# Side-chain swaps in a minibinder against a TonB C-terminal domain-containing protein

The target is a TonB C-terminal domain-containing protein from Cytophagales.

Target sequence: MKKTALLLGIGLLACTAPALAQKTKVKVKTDGPAPETTEAPTEAAPAAPARPKAIPVAEYYEGGQDALMAFIAQELKYPIMARRNRIQGQCIVSFTLNTDGTMSGIKLVKNIGGGCGEEALRVVRLLKFKKPDYAILTSLPVTFKLPSPGQAAATE

Starting binder sequence: SIMRRATAHTEQTLEWLGEIEDEAETSAFLGQQSAYARTINEIAGVLHNPGAPGARERLERLVAREERMFQELRASAAAIRERQRRRNNQ

In silico complex, binder last:
Amino acid sequence: MKKTALLLGIGLLACTAPALAQKTKVKVKTDGPAPETTEAPTEAAPAAPARPKAIPVAEYYEGGQDALMAFIAQELKYPIMARRNRIQGQCIVSFTLNTDGTMSGIKLVKNIGGGCGEEALRVVRLLKFKKPDYAILTSLPVTFKLPSPGQAAATE
Amino acid sequence: SIMRRATAHTEQTLEWLGEIEDEAETSAFLGQQSAYARTINEIAGVLHNPGAPGARERLERLVAREERMFQELRASAAAIRERQRRRNNQ
């Protein structure tokens, strides 16, 4: 953060409150319409978007993060046992992208069962990345989501 | 070494991440852990070219940031673990 001068990045500036003072209590300024409150719960109760969006290896994937996530979604096959038992959630796979473009240290950090972890690992191993200048550590979420029970009647 | 310590810290943060049961808490912690991983990656980048101008000063700032972020992750993990324990006891 370089602007303390700005006085500290943080954020913003706030020499004294002229600018917006948003660097710390910006939430206060937003007691207008929707964005209230995530202070009590862990995060915004409203439809807050996914927090982790900057996946470190995404800049080394052709097409960026959108293409990376699309590839995973396309290749992912919902395991039969997970579907049968209605297992949903997010597996998390950690790995290092090496300077030669290979991945090492591939580890299933979070498993949700039903074969989802093994499927997440399979799809991660299909990924192809450009070569970085130095090794890049990343944690990659792989989401398993079932259609809602009334998806065929989604026009309710 | 710095990278050895960072590796041990990283492994610890991944272990904490894997222990979280709640989906919203997992997502929030993953965001923090990803930011921490970016700091580790910046350290690796500085060590890749240590002769660059300002490299030593930048490394010092990144190491301090790593320490702060690790302690924040530790506190977050502890809070999450306590909430899980309470939910599981009901």

All complexes described here are computer models, and all binding outcomes are predictions drawn from them rather than measurements.

## Trial 1: leucine 30 to phenylalanine, glycine 45 to leucine

With leucine 30 to phenylalanine and glycine 45 to leucine, both in the binder's second helix, predicted affinity falls. Phe30 keeps leucine's contacts with target Ile92 and Pro141 and adds Ser139, while Leu45 rests against target Tyr134, which glycine only grazed. The binder shifts, however: its Asn41 gains Tyr134, but packing against target Ser94 and Leu137 is lost. Neither swap can be blamed individually, and the starting sequence remains the working design.

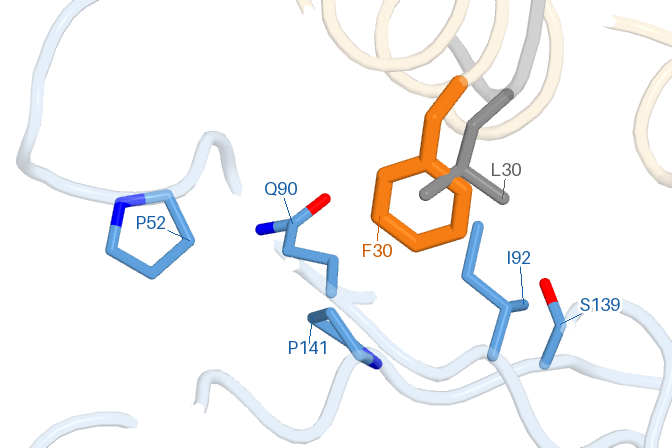
Leucine 30 to phenylalanine near target Ile92, Ser139 and Pro141, with the old side chain gray, the new one orange and target residues blue. Dashes in these pictures mark polar contacts in a single prediction; a bond that most other predictions lack is treated as absent in the text.

## Trial 2: threonine 26 to glutamine

The modelled interface deteriorates when threonine 26, in the second helix, is changed to glutamine. Threonine lies against target Lys110, and the longer glutamine also reaches Ile92. That reach may come at the expense of fit, since the binder moves and its Ala37 leaves target Leu137.

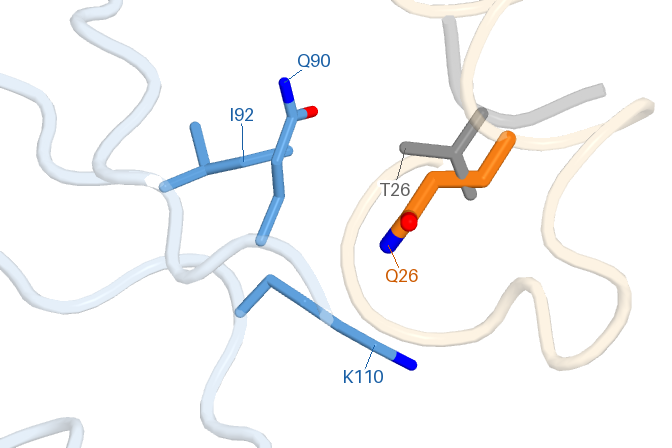
Threonine 26 to glutamine, with target Gln90, Ile92 and Lys110.

## Trial 3: glutamate 21 to asparagine

Swapping glutamate 21 to asparagine, in the loop after the first helix, lowers predicted affinity. Both residues only brush target Lys110, so direct contacts explain little. A longer-range attraction between glutamate and lysine may be lost.

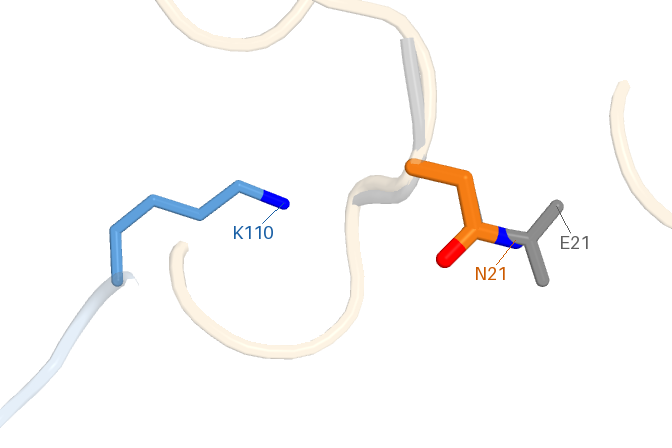
Glutamate 21 to asparagine beside target Lys110, with the old binder laid onto the new pose.

## Trial 4: arginine 83 to glutamine

Arginine 83 to glutamine leaves predicted affinity about level. Neither side chain at this third-helix position makes lasting contact with the target, and the swap is not carried forward.

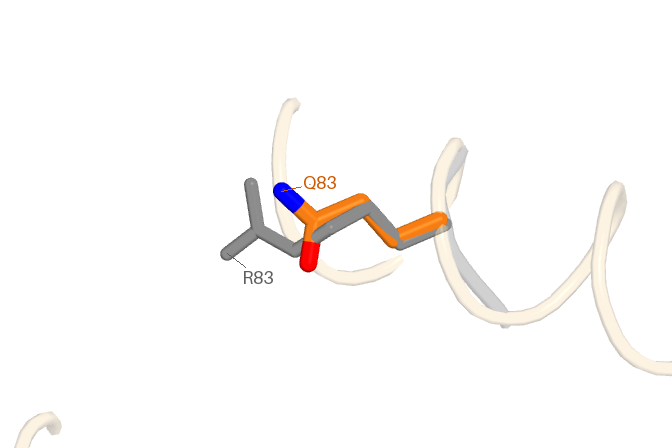
Arginine 83 to glutamine, with the old binder laid onto the new pose and no target residue near enough to draw.

## Trial 5: glutamine 33 to leucine, arginine 38 to isoleucine

Combining glutamine 33 to leucine with arginine 38 to isoleucine makes the modelled interface deteriorate sharply. From the second helix, Gln33 hydrogen-bonds to target Ser139 and Arg38 to the backbone of target Ala54. The hydrocarbon replacements can form neither bond and find no stable partner, and binder Ala37 and Asn41 lose their packing against target Leu137. The missing bonds are a likely cause, though their shares cannot be separated.

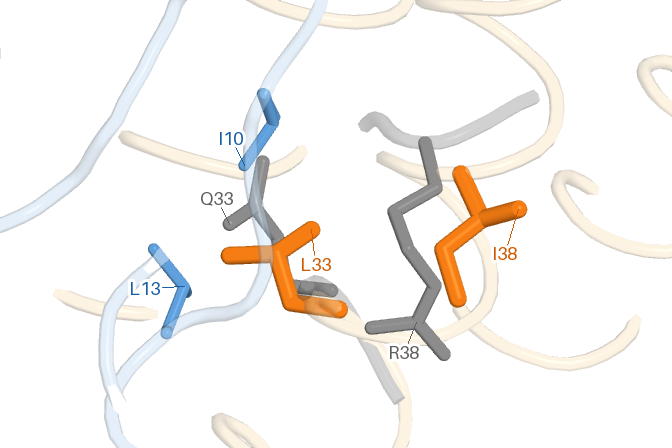
Glutamine 33 to leucine and arginine 38 to isoleucine, with target Ile10 and Leu13 and the old binder laid onto the new pose.

## Trial 6: glycine 18 to proline, asparagine 41 to valine

Predicted affinity falls steeply with glycine 18 to proline and asparagine 41 to valine, and the binder can no longer be placed reliably. In the working design, first-helix Gly18 skims target Val109 and Lys110, while second-helix Asn41 nestles against target Ile136 and Leu137 and hydrogen-bonds to the latter's backbone. Proline can distort a helix and valine lacks a hydrogen-bonding side chain, so either could be responsible.

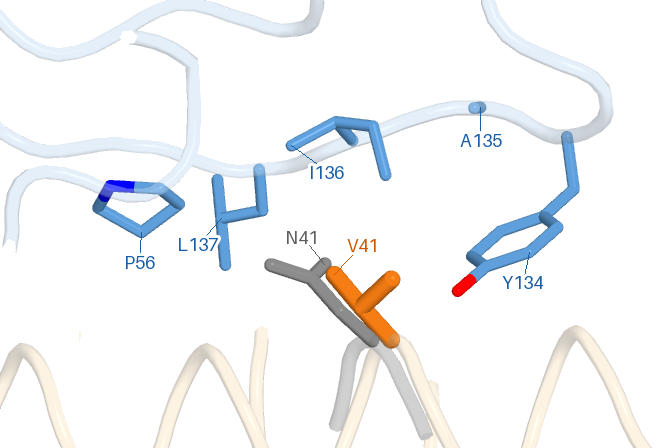
Asparagine 41 to valine near target Tyr134, Ile136 and Leu137, with the variant laid onto the earlier pose.

## Trial 7: glutamate 25 to arginine, alanine 37 to proline

Glutamate 25 to arginine together with alanine 37 to proline brings a large fall in predicted affinity. Position 25 has no persistent target contact either way. Pro37 meets target Pro56 in place of Leu137, and packing elsewhere against target Ser94, Leu137 and Tyr134 is lost. A proline-induced bend in the second helix could explain such scattered losses, but the swap is not tested alone.

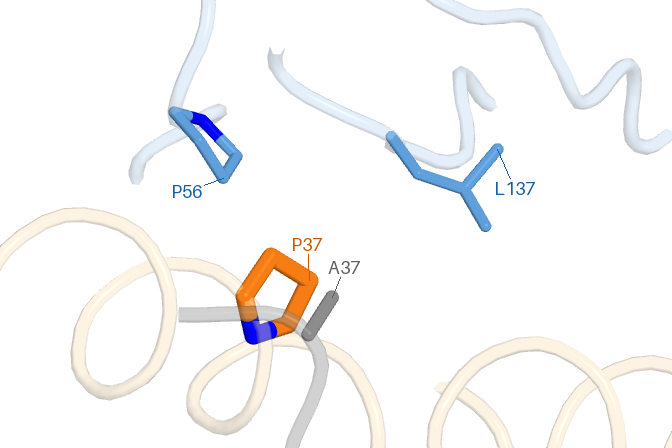
Alanine 37 to proline, with target Pro56 and Leu137.

## Trial 8: glutamate 21 to phenylalanine, alanine 28 to lysine

The pairing of glutamate 21 to phenylalanine and alanine 28 to lysine causes the modelled interface to deteriorate. Phe21, like glutamate, only grazes target Lys110, and second-helix position 28 stays out of steady contact. Binder Ala37 and Asn41 lose their packing against target Leu137. Removing negative charge near Lys110 may again matter, although Lys28 could also contribute.

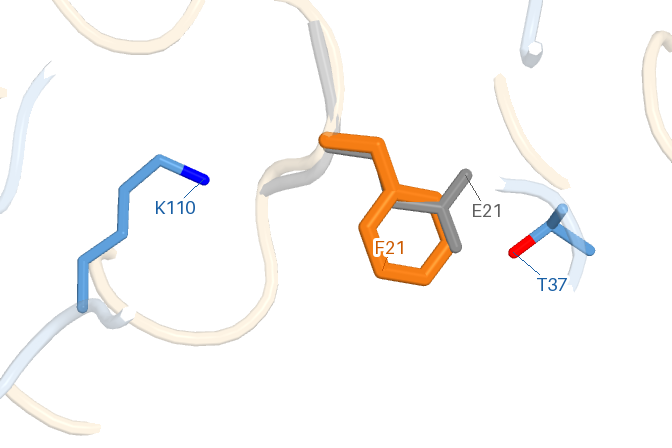
Glutamate 21 to phenylalanine, with target Thr37 and Lys110 and the old binder laid onto the new pose.

## Trial 9: glycine 18 to leucine

Changing glycine 18 to leucine sends predicted affinity down sharply, leaving no dependable binding arrangement. Leucine suits helices, so crowding is the likelier problem: glycine may allow the first helix to sit close to target Val109 and Lys110.

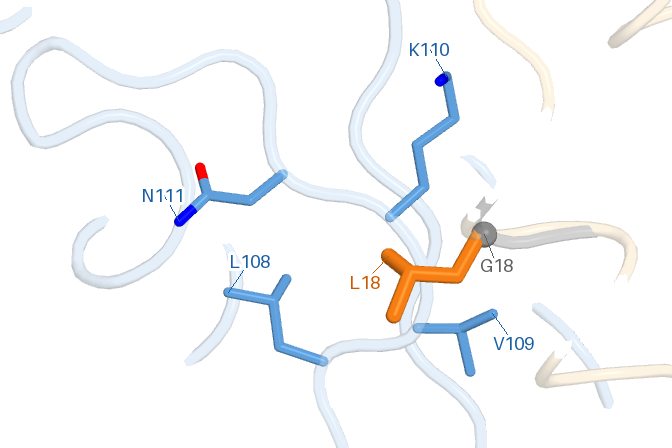
Glycine 18 to leucine beside target Val109 and Lys110, with the variant laid onto the earlier pose.

## Trial 10: glycine 45 to tyrosine

The modelled interface deteriorates markedly with glycine 45 to tyrosine. Glycine lightly touches target Tyr134, but the new ring finds no lasting partner. As the binder moves, its Asn41 gains Tyr134 and its Leu30 loses target Ile92. Bulk here probably displaces the second helix, which would also fit the result with Leu45.

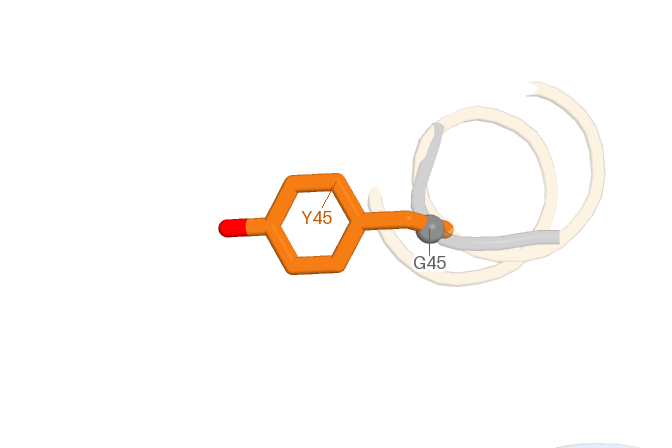
Glycine 45 to tyrosine, with the old binder laid onto the new pose and no target residue near enough to draw.

## Trial 11: threonine 7 to isoleucine, arginine 38 to histidine

With threonine 7 to isoleucine and arginine 38 to histidine, predicted affinity rises. First-helix position 7 makes no steady target contact before or after. His38 preserves arginine's hydrogen bond to the backbone of target Ala54 and sets its ring against Pro56, although binder Ala37 and Asn41 give up packing against target Leu137. A ring that both bonds and packs plausibly suits this target loop, but Ile7 may contribute indirectly. Both swaps enter the working design.

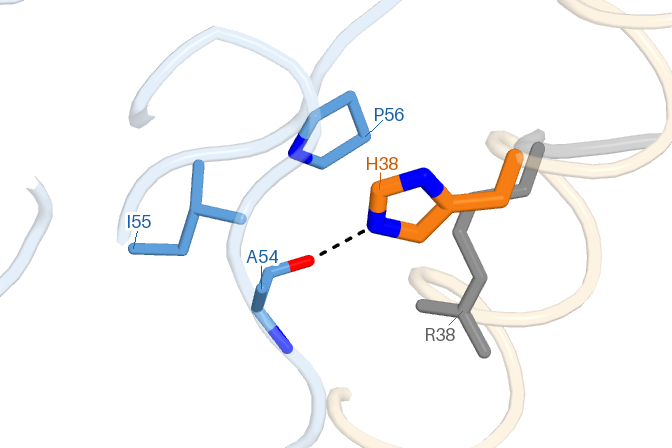
Arginine 38 to histidine, with target Ala54, Ile55 and Pro56.

## Trial 12: glycine 18 to isoleucine

Glycine 18 to isoleucine lowers predicted affinity substantially. Ile18 presses against target Val109, which glycine only skimmed, but the binder shifts, separating its Ile40 from target Leu137 and its His48 from target Tyr134. As with leucine, a larger side chain appears incompatible with the fit of the wider interface.

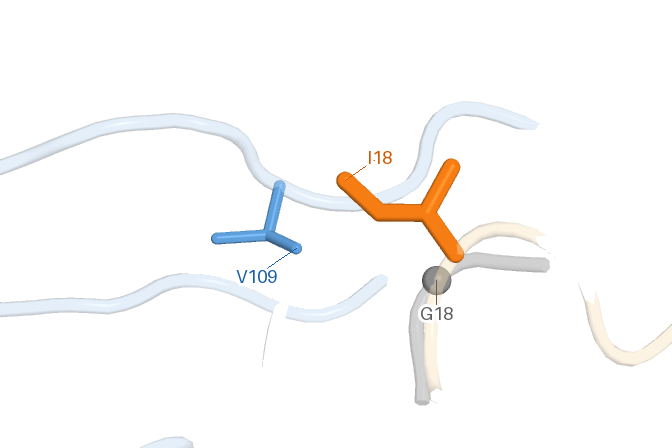
Glycine 18 to isoleucine beside target Val109, with the old binder laid onto the new pose.

## Trial 13: serine 34 to asparagine

The modelled interface improves on swapping serine 34 to asparagine in the second helix. Serine is at the edge of contact with target Ala54, Pro56 and Ser139, whereas asparagine settles against Pro56. The slightly longer polar side chain probably fills a gap beside the target loop, and it joins the working design.

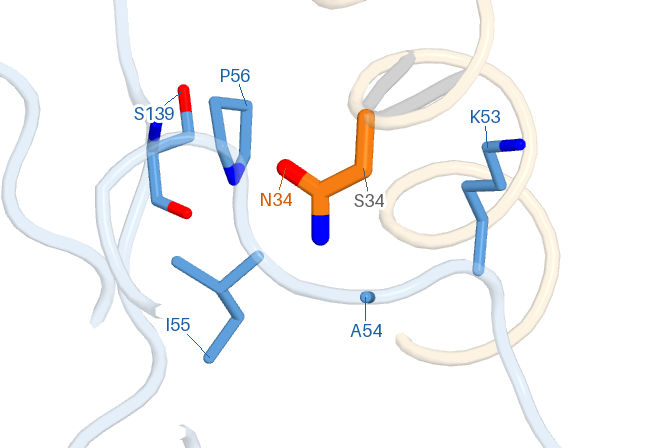
Serine 34 to asparagine near target Ala54, Pro56 and Ser139, with the old binder laid onto the new pose.

## Trial 14: asparagine 41 to threonine

Asparagine 41 to threonine produces a steep fall in predicted affinity. Asn41 lies against target Ile136 and hydrogen-bonds to the backbone of Leu137, while Thr41 merely brushes target Pro56, Tyr134 and Ile136. Binder Asn34 also loses Pro56. Threonine, branched like the earlier valine, seems too short to replace the amide's bond to the target strand.

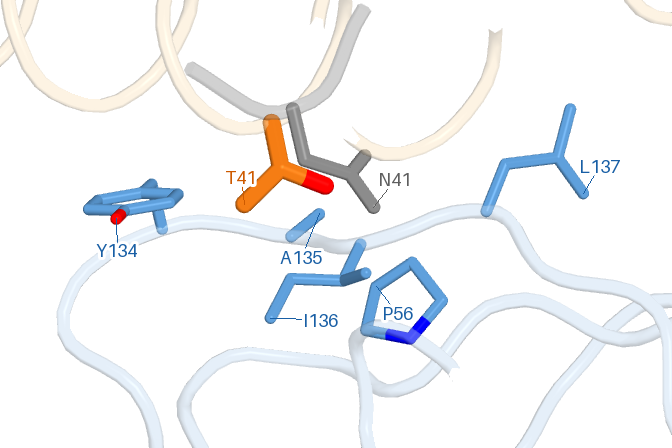
Asparagine 41 to threonine, with target Pro56, Tyr134, Ile136 and Leu137.

## Trial 15: leucine 30 to phenylalanine

Predicted affinity rises with leucine 30 to phenylalanine, which is carried into the working design. Both side chains now contact target Ile92, Ser139 and Pro141, though the ring may cover this largely nonpolar patch more fully. The binder adopts a different pose, in which its Asn34 hydrogen-bonds to the backbone of target Lys53 and Ala54. The contrast with trial 1 could reflect the absence of Leu45 or the swaps adopted since.

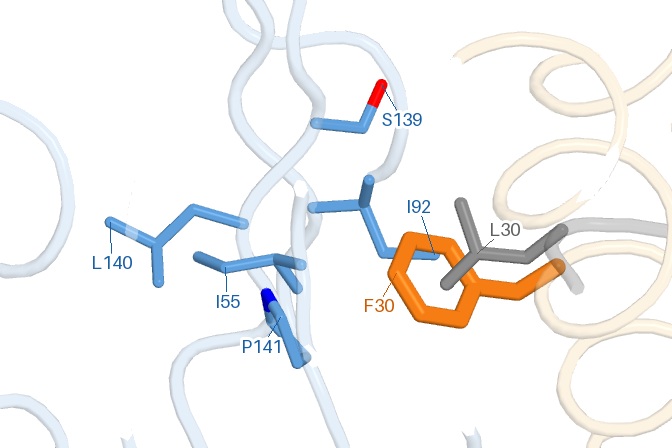
Leucine 30 to phenylalanine, with target Ile55, Ile92, Ser139 and Pro141.

## Trial 16: asparagine 34 to aspartate

When asparagine 34 is changed to aspartate, the modelled interface deteriorates severely. Asn34 bonds to the backbone of target Lys53 and Ala54 and rests against Ile55. Asp34 holds none of these contacts, and the binder takes another pose. Aspartate is similar in size but cannot donate side-chain hydrogen bonds, and its charge would be repelled by backbone carbonyls, which probably explains the loss.

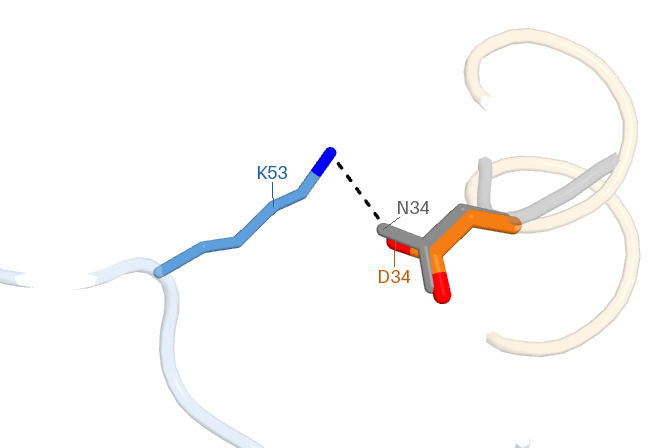
Asparagine 34 to aspartate near target Lys53, with the old binder laid onto the new pose.

## The resulting design and the target's preferences

The best design is that of trial 15, carrying Ile7, Phe30, Asn34 and His38. Its interface is modelled with confidence, and its predicted affinity is far above the starting binder's.

Final binder sequence: SIMRRAIAHTEQTLEWLGEIEDEAETSAFFGQQNAYAHTINEIAGVLHNPGAPGARERLERLVAREERMFQELRASAAAIRERQRRRNNQ

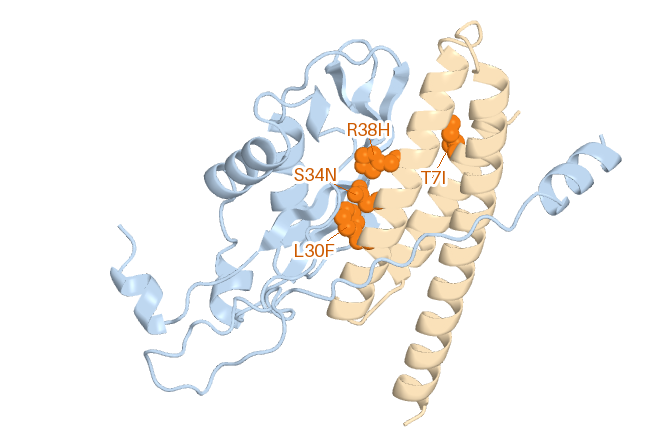
The final complex, with the target pale blue, the binder pale orange and side chains that differ from the start as orange spheres.

The predictions favor nonpolar cover for the target's strands: binder Leu14 and Leu17 over target Ser94, Val109 and Ile92, and aromatic Phe30 over target Ile92, Ser139 and Pro141. Binder Ile20 and Thr26 hold target Lys110 through a backbone hydrogen bond and packing, respectively, while binder Ala44 and His48 meet target Tyr134. Of these, Leu14, Leu17, Ile20, Ala44 and His48 are never varied.

The target's exposed backbone appears to call for well-placed hydrogen-bonding side chains. Binder Asn34 and His38 serve the target loop from Lys53 to Pro56, and binder Asn41 serves target Leu137.

In the binder, the predictions favor keeping glycine at 18 and 45, glutamate at 21 and threonine at 26. They disfavor aspartate at 34 and short, branched residues at 41 and, on the evidence of paired swaps only, helix prolines and hydrocarbon side chains at 33 and 38. A new local contact is not enough, since several swaps add one while the rest of the modelled interface loosens.